The starting design is an 89-residue minibinder that rests mainly its fourth and fifth helices against the target, a four helix bundle protein from Bacteria candidate phyla. All structures and binding outcomes here are computed predictions, not measurements.

Target sequence: MAKASYEYLLTYKITVPIYDYTVEFCDRCSPYRPNLPHFPYLSSPRTHDQMVQAARSGMTNIPEGSKQNSLGGYIKLAGVSRGSYEELLKDFLSYARQHQIPIWPKEKSIGEIREIRMIWEILRSNPTLPDSPNFPHLPNLPDQAVNLMITLINQANYLTDKLIKSLEEKHTKEGGFNEKLLKKRLDYRKSF

Starting binder: SDEDAKMTDDQIEDKLKELKRMAENGASPDDIIDLANRIIRALRGRGYDEIAILLNEALDMYDYGVNDDDFYDLVLIQVDGLIYAFENR

Folding the sequences together gives this model.
């Protein structure tokens, strides 16, 4: 079956684990949902719903943007994704402040949180994500879980900013769209 | 430069093959980034913007913090796909 072009973007693929991990993180902040070690409580049940909605919006607006009939529509909806992730980032930063969790430099998080490299390997080795990508659970230590989320969200923001810039450059030039070459690139799979 | 944006499809294919060999041989990441950026400008000059985005994402991962070996793998995955597409154009 053919895959949509957005499914090949790392900018989109990284949004999938961010969404699933936000759900896991918020669930593990709940005292009555544990098969895994708990994290400190969220400030309210409403915060749980707001975080999950921001993560969902960050993910779903990339596919919706890619299906617009215009580059302007794509740019707009990628911007909504970016804004939702800024909101989510602030939620994790506030959680860290409220629980005295240190925010690590990016290099420390990448070096010490093995799950980040496991996530990157899955993203790298799958041109499009399978239905069940086997991402690891969040680290059990709250400091590692929070800093993992901040690292992934910052990476998504970096990639989304680059995507928006690329789309804006194309939009102003009114450049042609070579569907034949793009299709051949997307048909290629260095699978195995 | 603007010269990169004027590459032909044959010239882009040749540069992609050069980039592949560099990544296979462990050339410095800076040299790989320099050639990749020339290819990205060429792809955009040809109107192949979505393909250029895919290649640029490998560079963005490196800039964000993947190590050199993971960077080589990311480049090779994209370059192999692009060479296939150009050979079958």
């Amino acid at each position: 079956m053919a895959k949509a072009s957005y499914e090949y973007l790392l900018t989109y693929k990284i949004t999938v684990p961010i969404y699933d991990y936000t759900v896991e993180f918020c669930d593990r902040c709940s005292p009555y949902r544990p098969n895994l070690p708990h994290f400190p409580y969220l400030s309210s049940p409403r915060t749980h719903d707001q975080m999950v909605q921001a993560a969902r919006s960050g993910m779903t607006n990339i596919p919706e943007g890619s299906k617009q009939n215009s580059l302007g529509g794509y740019i707009k909806l990628a911007g909504v994704s970016r804004g939702s992730y800024e909101e989510l980032l602030k939620d994790f930063l506030s959680y860290a402040r409220q629980h005295q969790i240190p925010i690590w430099p990016k290099e420390k998080s990448i070096g010490e949180i093995r799950e980040i490299r496991m996530i990157w390997e899955i993203l790298r080795s799958n041109p499009t994500l399978p239905d069940s990508p086997n991402f690891p659970h969040l680290p059990n230590l709250p400091d590692q879980a929070v800093n993992l989320m901040i690292t992934l969200i910052n990476q998504a923001n970096y990639l989304t900013d680059k995507l928006i810039k690329s789309l804006e450059e194309k939009h102003t030039k009114e450049g042609g769209f070579n569907e034949k070459l793009l299709k051949k690139r997307l048909d290629y799979r260095k699978s195995f | 430069s603007d010269e990169d944006a004027k590459m032909t499809d044959d010239q882009i294919e040749d540069k992609l093959k050069e980039l592949k060999r560099m990544a296979e041989n462990g050339a410095s990441p800076d040299d790989i980034i320099d050639l990749a950026n020339r290819i990205i400008r060429a792809l955009r000059g040809r109107g192949y913007d979505e393909i250029a985005i895919l290649l640029n994402e490998a560079l963005d991962m490196y800039d964000y913090g993947v190590n050199d070996d993971d960077f080589y793998d990311l480049v090779l995955i994209q370059v192999d796909g692009l060479i296939y597409a150009f050979e079958n154009r």

On binder helix 4, E57 hydrogen-bonds to target L10 and T11, while Y64 nestles among target K106, W120, N154, Q155 and Y158. Binder helix 5 runs from target R117 and R124 toward K184, R185 and Y188. Each variant edits the best binder so far, called the incumbent.

## Variant 1

Binder loop residue N67 grazes target R117, and G81 in helix 5 grazes target R185 and Y188. Is the N67->W, G81->E variant predicted to bind less well than the start?

Prediction: Yes, far less well. No reliable pose emerges, perhaps because one or both sites cannot take a larger side chain.

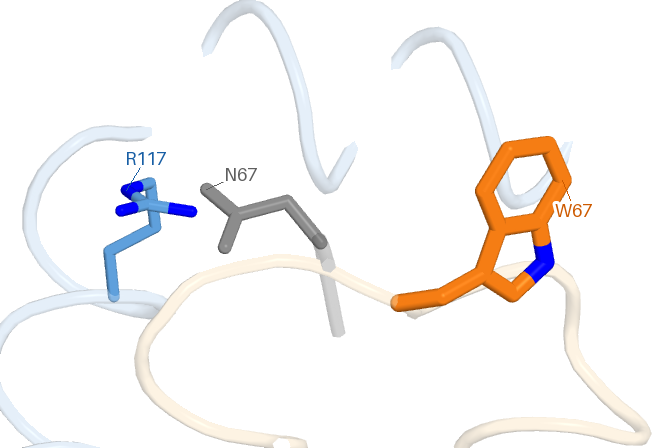
N67->W laid onto the earlier pose near target R117, with the old side chain gray, the new one orange and target residues blue. In every panel, a dashed line is a polar contact in that particular model; the text counts only contacts that most of the models share.

## Variant 2

Binder loop residue G47 brushes target G176, F177 and N178, while D60 in helix 4 rests against target Y158 and K162. Statement: G47->V with D60->A would impair predicted recognition. True?

Prediction: True, recognition would be impaired. The binder shifts, V47 finds no lasting contact, and A60 keeps only target Y158. Losing a negative charge beside target K162 may contribute.

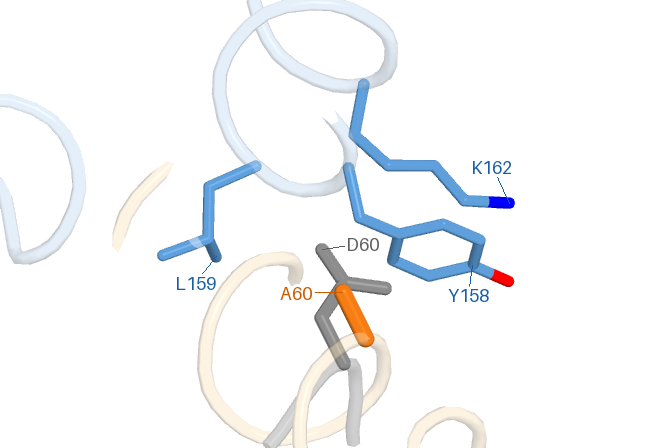
D60->A beside target Y158, L159 and K162.

## Variant 3

Binder E57 lies against target L9 and L10 and hydrogen-bonds to L10 and T11. In helix 5, L74 meets target R124. True or false: E57->I with L74->E loosens modelled binding.

Prediction: True, binding is far weaker, with no dependable pose. Isoleucine cannot replace glutamate's hydrogen bonds to the target backbone, a likely cost, though L74->E may also matter.

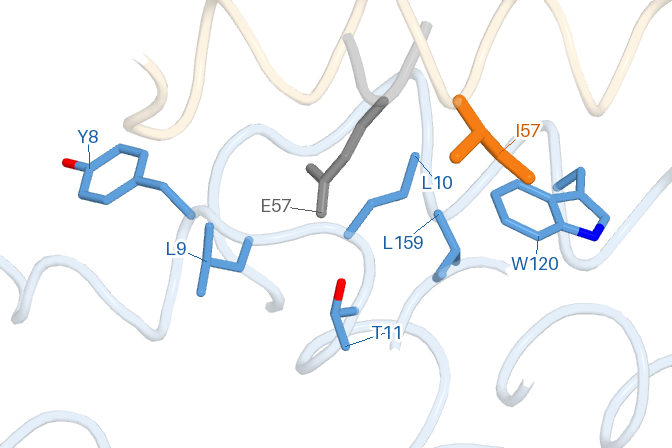
E57->I among target Y8, L9, L10 and T11.

## Variant 4

Binder M61 in helix 4 contacts target L10 and W120, and loop residue G65 skims target I110 and W120. How is the M61->F, G65->F variant expected to bind compared with the incumbent?

Prediction: Far more weakly. The binder cannot be placed with confidence, and two rigid rings may overcrowd the area around target W120.

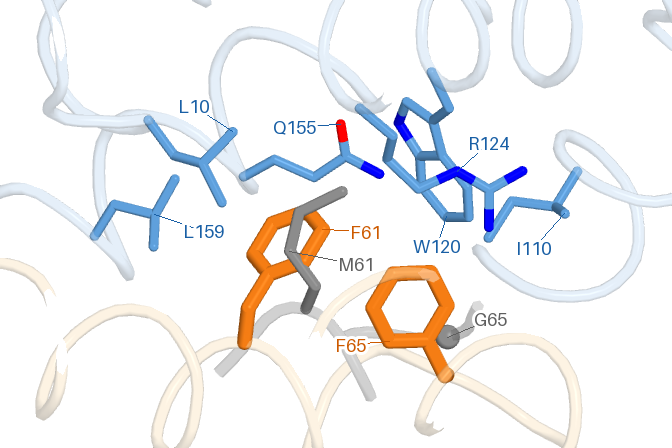
M61->F and G65->F near target L10, I110 and W120.

## Variant 5

Binder L54 in helix 4 sits against target Y8 and L9, and L82 in helix 5 against target R185. Will L54->F with L82->Y strengthen predicted engagement?

Prediction: No, it becomes far weaker. No convincing pose forms, possibly because flat rings fit poorly where branched leucines sit.

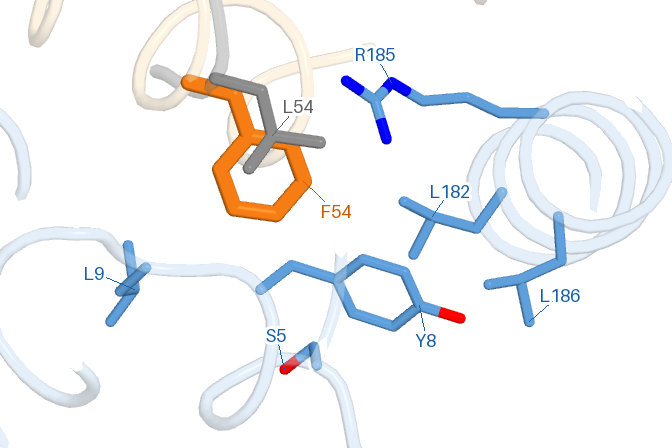
L54->F near target Y8, L9, L182 and R185.

## Variant 6

Binder G65 lightly touches target I110 and W120, and the backbone of N88, late in helix 5, hydrogen-bonds to target K184. Is the G65->L, N88->Y variant expected to bind less well?

Prediction: Yes, far less well, and its placement is uncertain. Both variants that replace G65 fare badly, hinting that the loop needs glycine's smallness or flexibility, though neither isolates it.

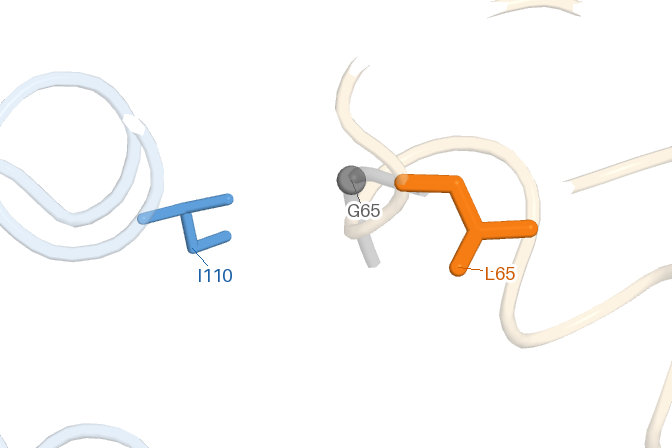
G65->L beside target I110.

## Variant 7

Binder M61 leans on target L10 and W120, while I77 in helix 5 just reaches target R124 and R185. Statement: M61->L with I77->Y would impair modelled recognition. True?

Prediction: True, and severely. No reliable pose results. As in variant 4, methionine's flexible chain may be hard to replace, but the added tyrosine could equally be responsible.

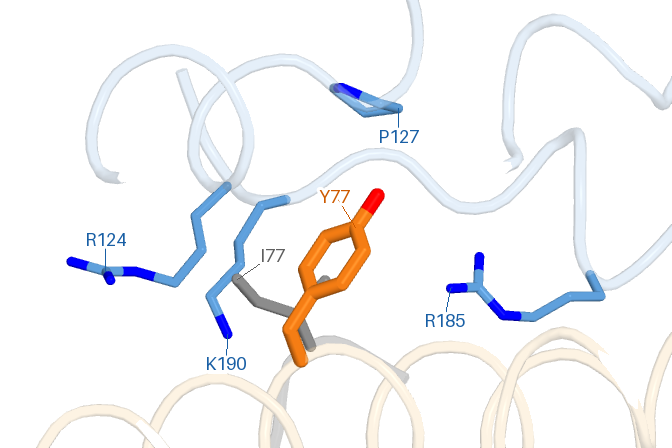
I77->Y near target R124, P127 and R185.

## Variant 8

Binder E50 in helix 4 lies against target F177 and L182, and Q78 in helix 5 hydrogen-bonds to target R185. True or false: E50->S with Q78->Y weakens computed binding.

Prediction: True, by a wide margin, leaving no trustworthy pose. Serine may be too short to keep the packing, and tyrosine may not reproduce glutamine's hydrogen bond.

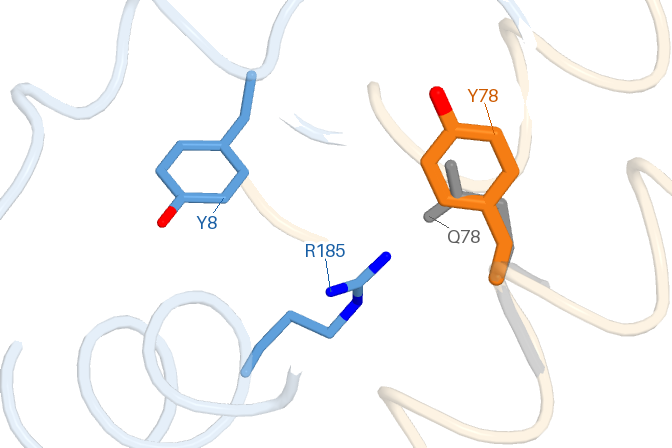
Q78->Y laid onto the earlier pose, near target Y8 and R185.

## Variant 9

Binder Y64 fills a site lined by target K106, W120 and Y158 and hydrogen-bonds to the target backbone at T151 and Q155. Binder Q78 bonds to target R185. Describe the predicted binding after Y64->L and Q78->Y.

Prediction: It is far weaker, with no clear pose. Leucine lacks tyrosine's ring and hydroxyl, a plausible cost, but Q78->Y is shared with variant 8 and could explain both results.

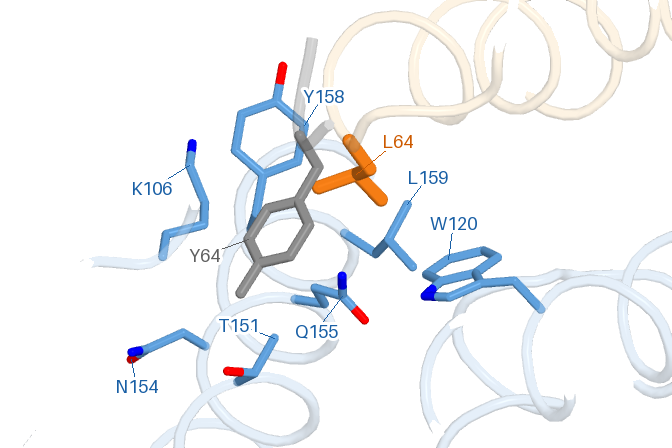
Y64->L among target K106, W120, N154, Q155 and Y158.

## Variant 10

On binder helix 4, E50 touches target F177 and L182, and D63 hydrogen-bonds to target Y158. Will E50->K with D63->S let the modelled binder engage more strongly?

Prediction: No, far less strongly, and the pose is unresolved. The charge reversal may be unfavorable, or serine may fall short of target Y158.

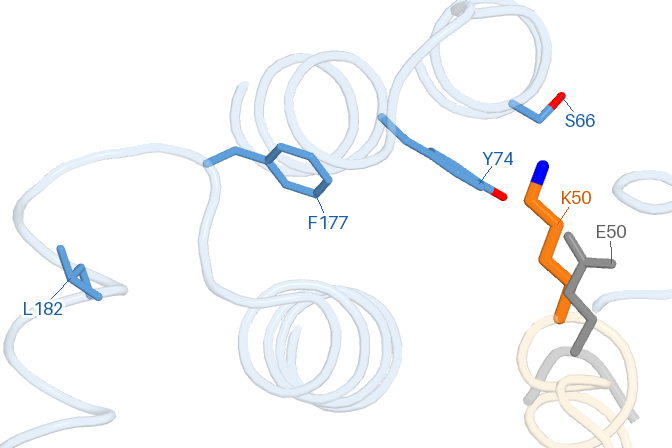
E50->K near target S66, Y74, F177 and L182.

## Variant 11

Binder G47 skims target G176 through N178, and I51 in helix 4 contacts target L181 and L182. Is the G47->T, I51->L variant predicted to bind less well?

Prediction: Yes, less well, so the start remains the incumbent. The binder moves, and neither new residue holds a contact. As in variant 2, a branched side chain replacing G47 may strain the loop.

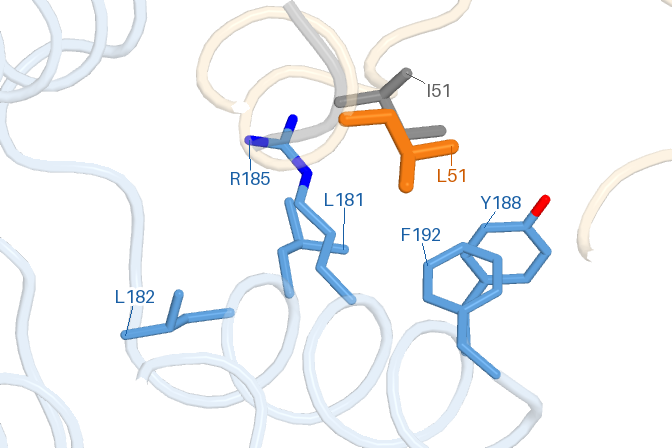
I51->L near target L181, L182 and R185.

## Variant 12

In binder helix 5, D80 rests on target Y188, and G81 brushes target R185 and Y188. True or false: D80->Y with G81->V loosens predicted binding.

Prediction: False; it binds far more tightly, and both edits enter the incumbent. The pose shifts, placing Y80 against target P127 and V81 against target Y8 and P127. Binder I53, E57 and L74 gain packing with target L9, L159 and L10, respectively. The added nonpolar surface probably favors this new seating, though neither edit is tested alone.

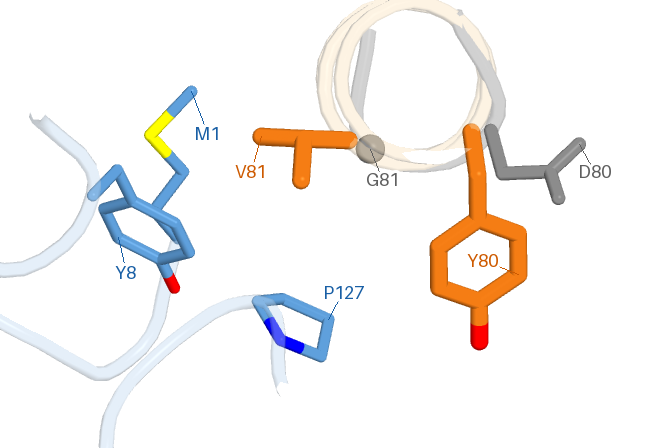
G81->V and D80->Y near target M1, Y8 and P127, with the old binder laid onto the new pose.

## Variant 13

Binder I51 now has no stable target contact, while V81 meets target Y8 and P127. Describe the expected binding after I51->L and V81->G.

Prediction: It is tighter, and this variant becomes the incumbent. L51 holds no contact, and G81 only grazes target Y8 and P127. The binder shifts again: M61 gains target Q155, Y64 gains target N154, and D69 makes a backbone hydrogen bond to target R117. Binder R44, D49 and I53 release target E169, K170 and L9. The edited residues' own contacts do not explain the gain, though the reseating might.

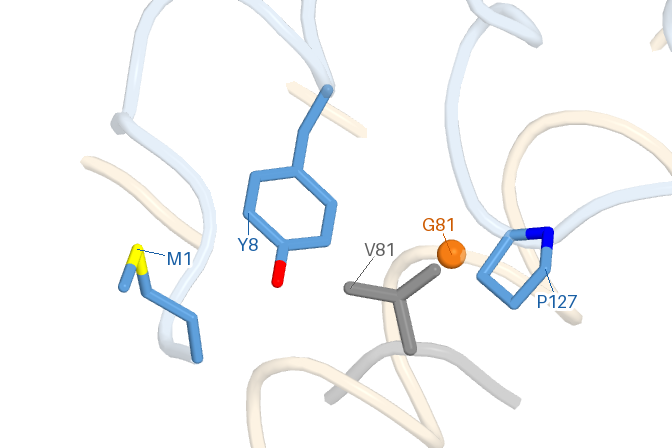
V81->G near target M1, Y8 and P127.

## Variant 14

Binder E57 hydrogen-bonds to target L10 and T11 and also touches L9 and L159. Binder Y80 now lies against target R124. Will E57->D with Y80->D strengthen predicted engagement?

Prediction: No, it is far weaker, with no credible pose. The shorter D57 may miss the target backbone, while D80 gives up a ring suited to lying along arginine. Either could account for the loss.

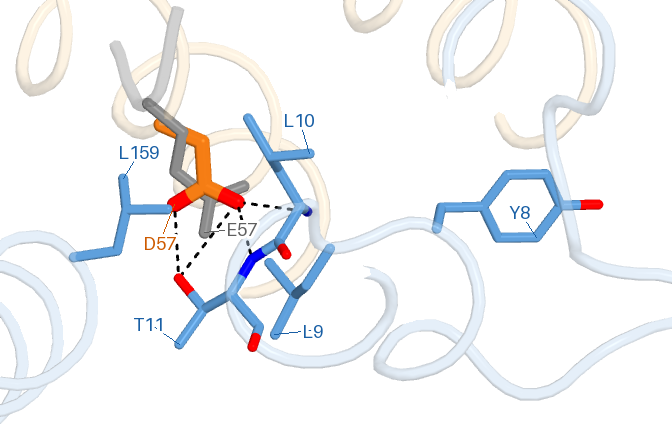
E57->D among target L9, L10, T11 and L159.

## Variant 15

Binder D63 hydrogen-bonds to target Y158. In helix 5, D73 forms salt bridges with target R117 and R124 but sits near the target's like-charged E121. Will D63->E with D73->M strengthen modelled engagement?

Prediction: No, it is about as strong, and the incumbent stays. E63 keeps the hydrogen bond and adds a salt bridge to target K162, while M73 lies against target W120, E121 and R124. These gains may be offset by losing the D73 salt bridges and binder D69's bond to target R117.

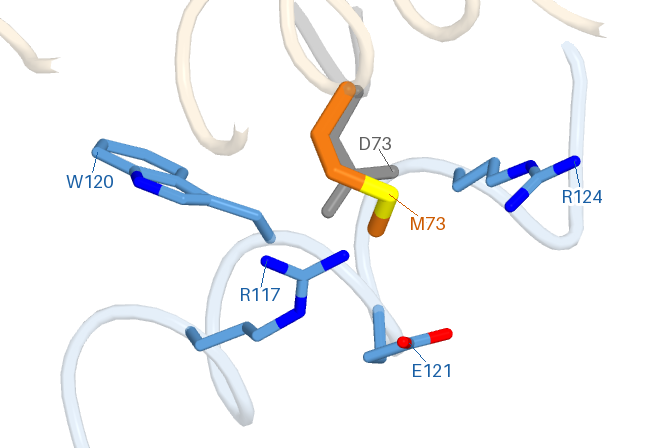
D73->M among target R117, W120, E121 and R124.

## Variant 16

Binder D60 touches target K162, and Y64 contacts target K106, N154, Q155 and Y158. Is the D60->Y, Y64->L variant predicted to bind less well?

Prediction: Yes, far less well. In a shifted pose, Y60 reaches target Y158, L159 and K162, but L64 loses target K106 and N154, and binder E57, M61 and D69 also shed contacts. Together with variant 9, this suggests that leucine underfills the Y64 site.

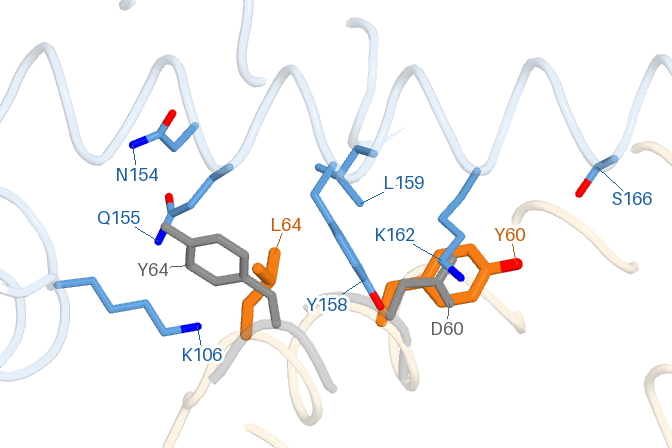
Y64->L and D60->Y near target K106, N154, Q155, Y158 and K162.

## Variant 17

Binder E50 now only brushes target S5 and K170, while D73 pairs with target R117 and R124. Statement: E50->M with D73->Q would impair predicted recognition. True?

Prediction: Not true; recognition stays about steady, and neither edit is kept. M50 meets target L167, Q73 hydrogen-bonds to target R124, and binder D69 loses its bond to target R117. Less repulsion from target E121 may help offset the lost salt bridges.

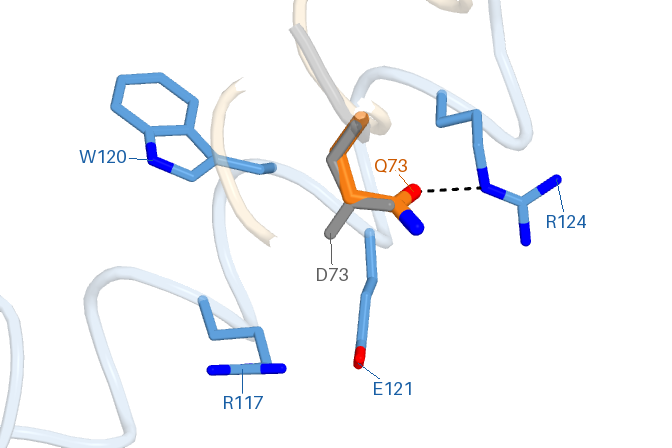
D73->Q among target R117, W120, E121 and R124.

## What the target wants

The best design is variant 13, which differs from the start by I51->L and D80->Y and is predicted to bind far better, with a confidently modelled interface.

Final binder: SDEDAKMTDDQIEDKLKELKRMAENGASPDDIIDLANRIIRALRGRGYDELAILLNEALDMYDYGVNDDDFYDLVLIQVYGLIYAFENR

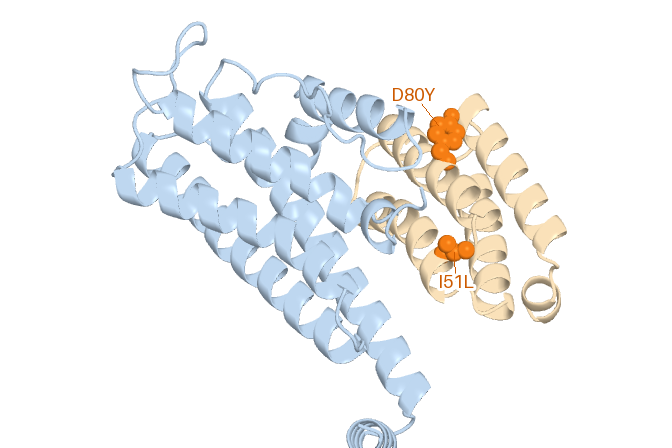
The final complex, with the target pale blue, the binder pale orange and side chains that differ from the start as orange spheres.

Because the edits come in pairs, preferences at single positions are inferences. On binder helix 4, the predictions favor a glutamate at 57, long enough to reach the target backbone at L10 and T11, and a tyrosine at 64 among target K106, N154, Q155 and Y158. They also favor keeping nonaromatic, hydrophobic L54 against target Y8 and L9, flexible M61 against target W120, Q155 and L159, and acidic side chains at 60 and 63 near target K162 and Y158.

On binder helix 5, they favor nonpolar and aromatic surface: L74 and I77 against target W120, Y80 against target R124, and Y84 against target Y8 and P127. Binder Q78 adds hydrogen bonds to target Y8 and K13, and D70 pairs with target R117. Binder position 73 is tolerant, accepting aspartate, methionine or glutamine, and 81 needs no side chain.

The predictions disfavor binders that shorten E57, put leucine at 64 or aspartate at 80, add rings at 54, 61 or 78, or replace the loop glycines at 47 and 65.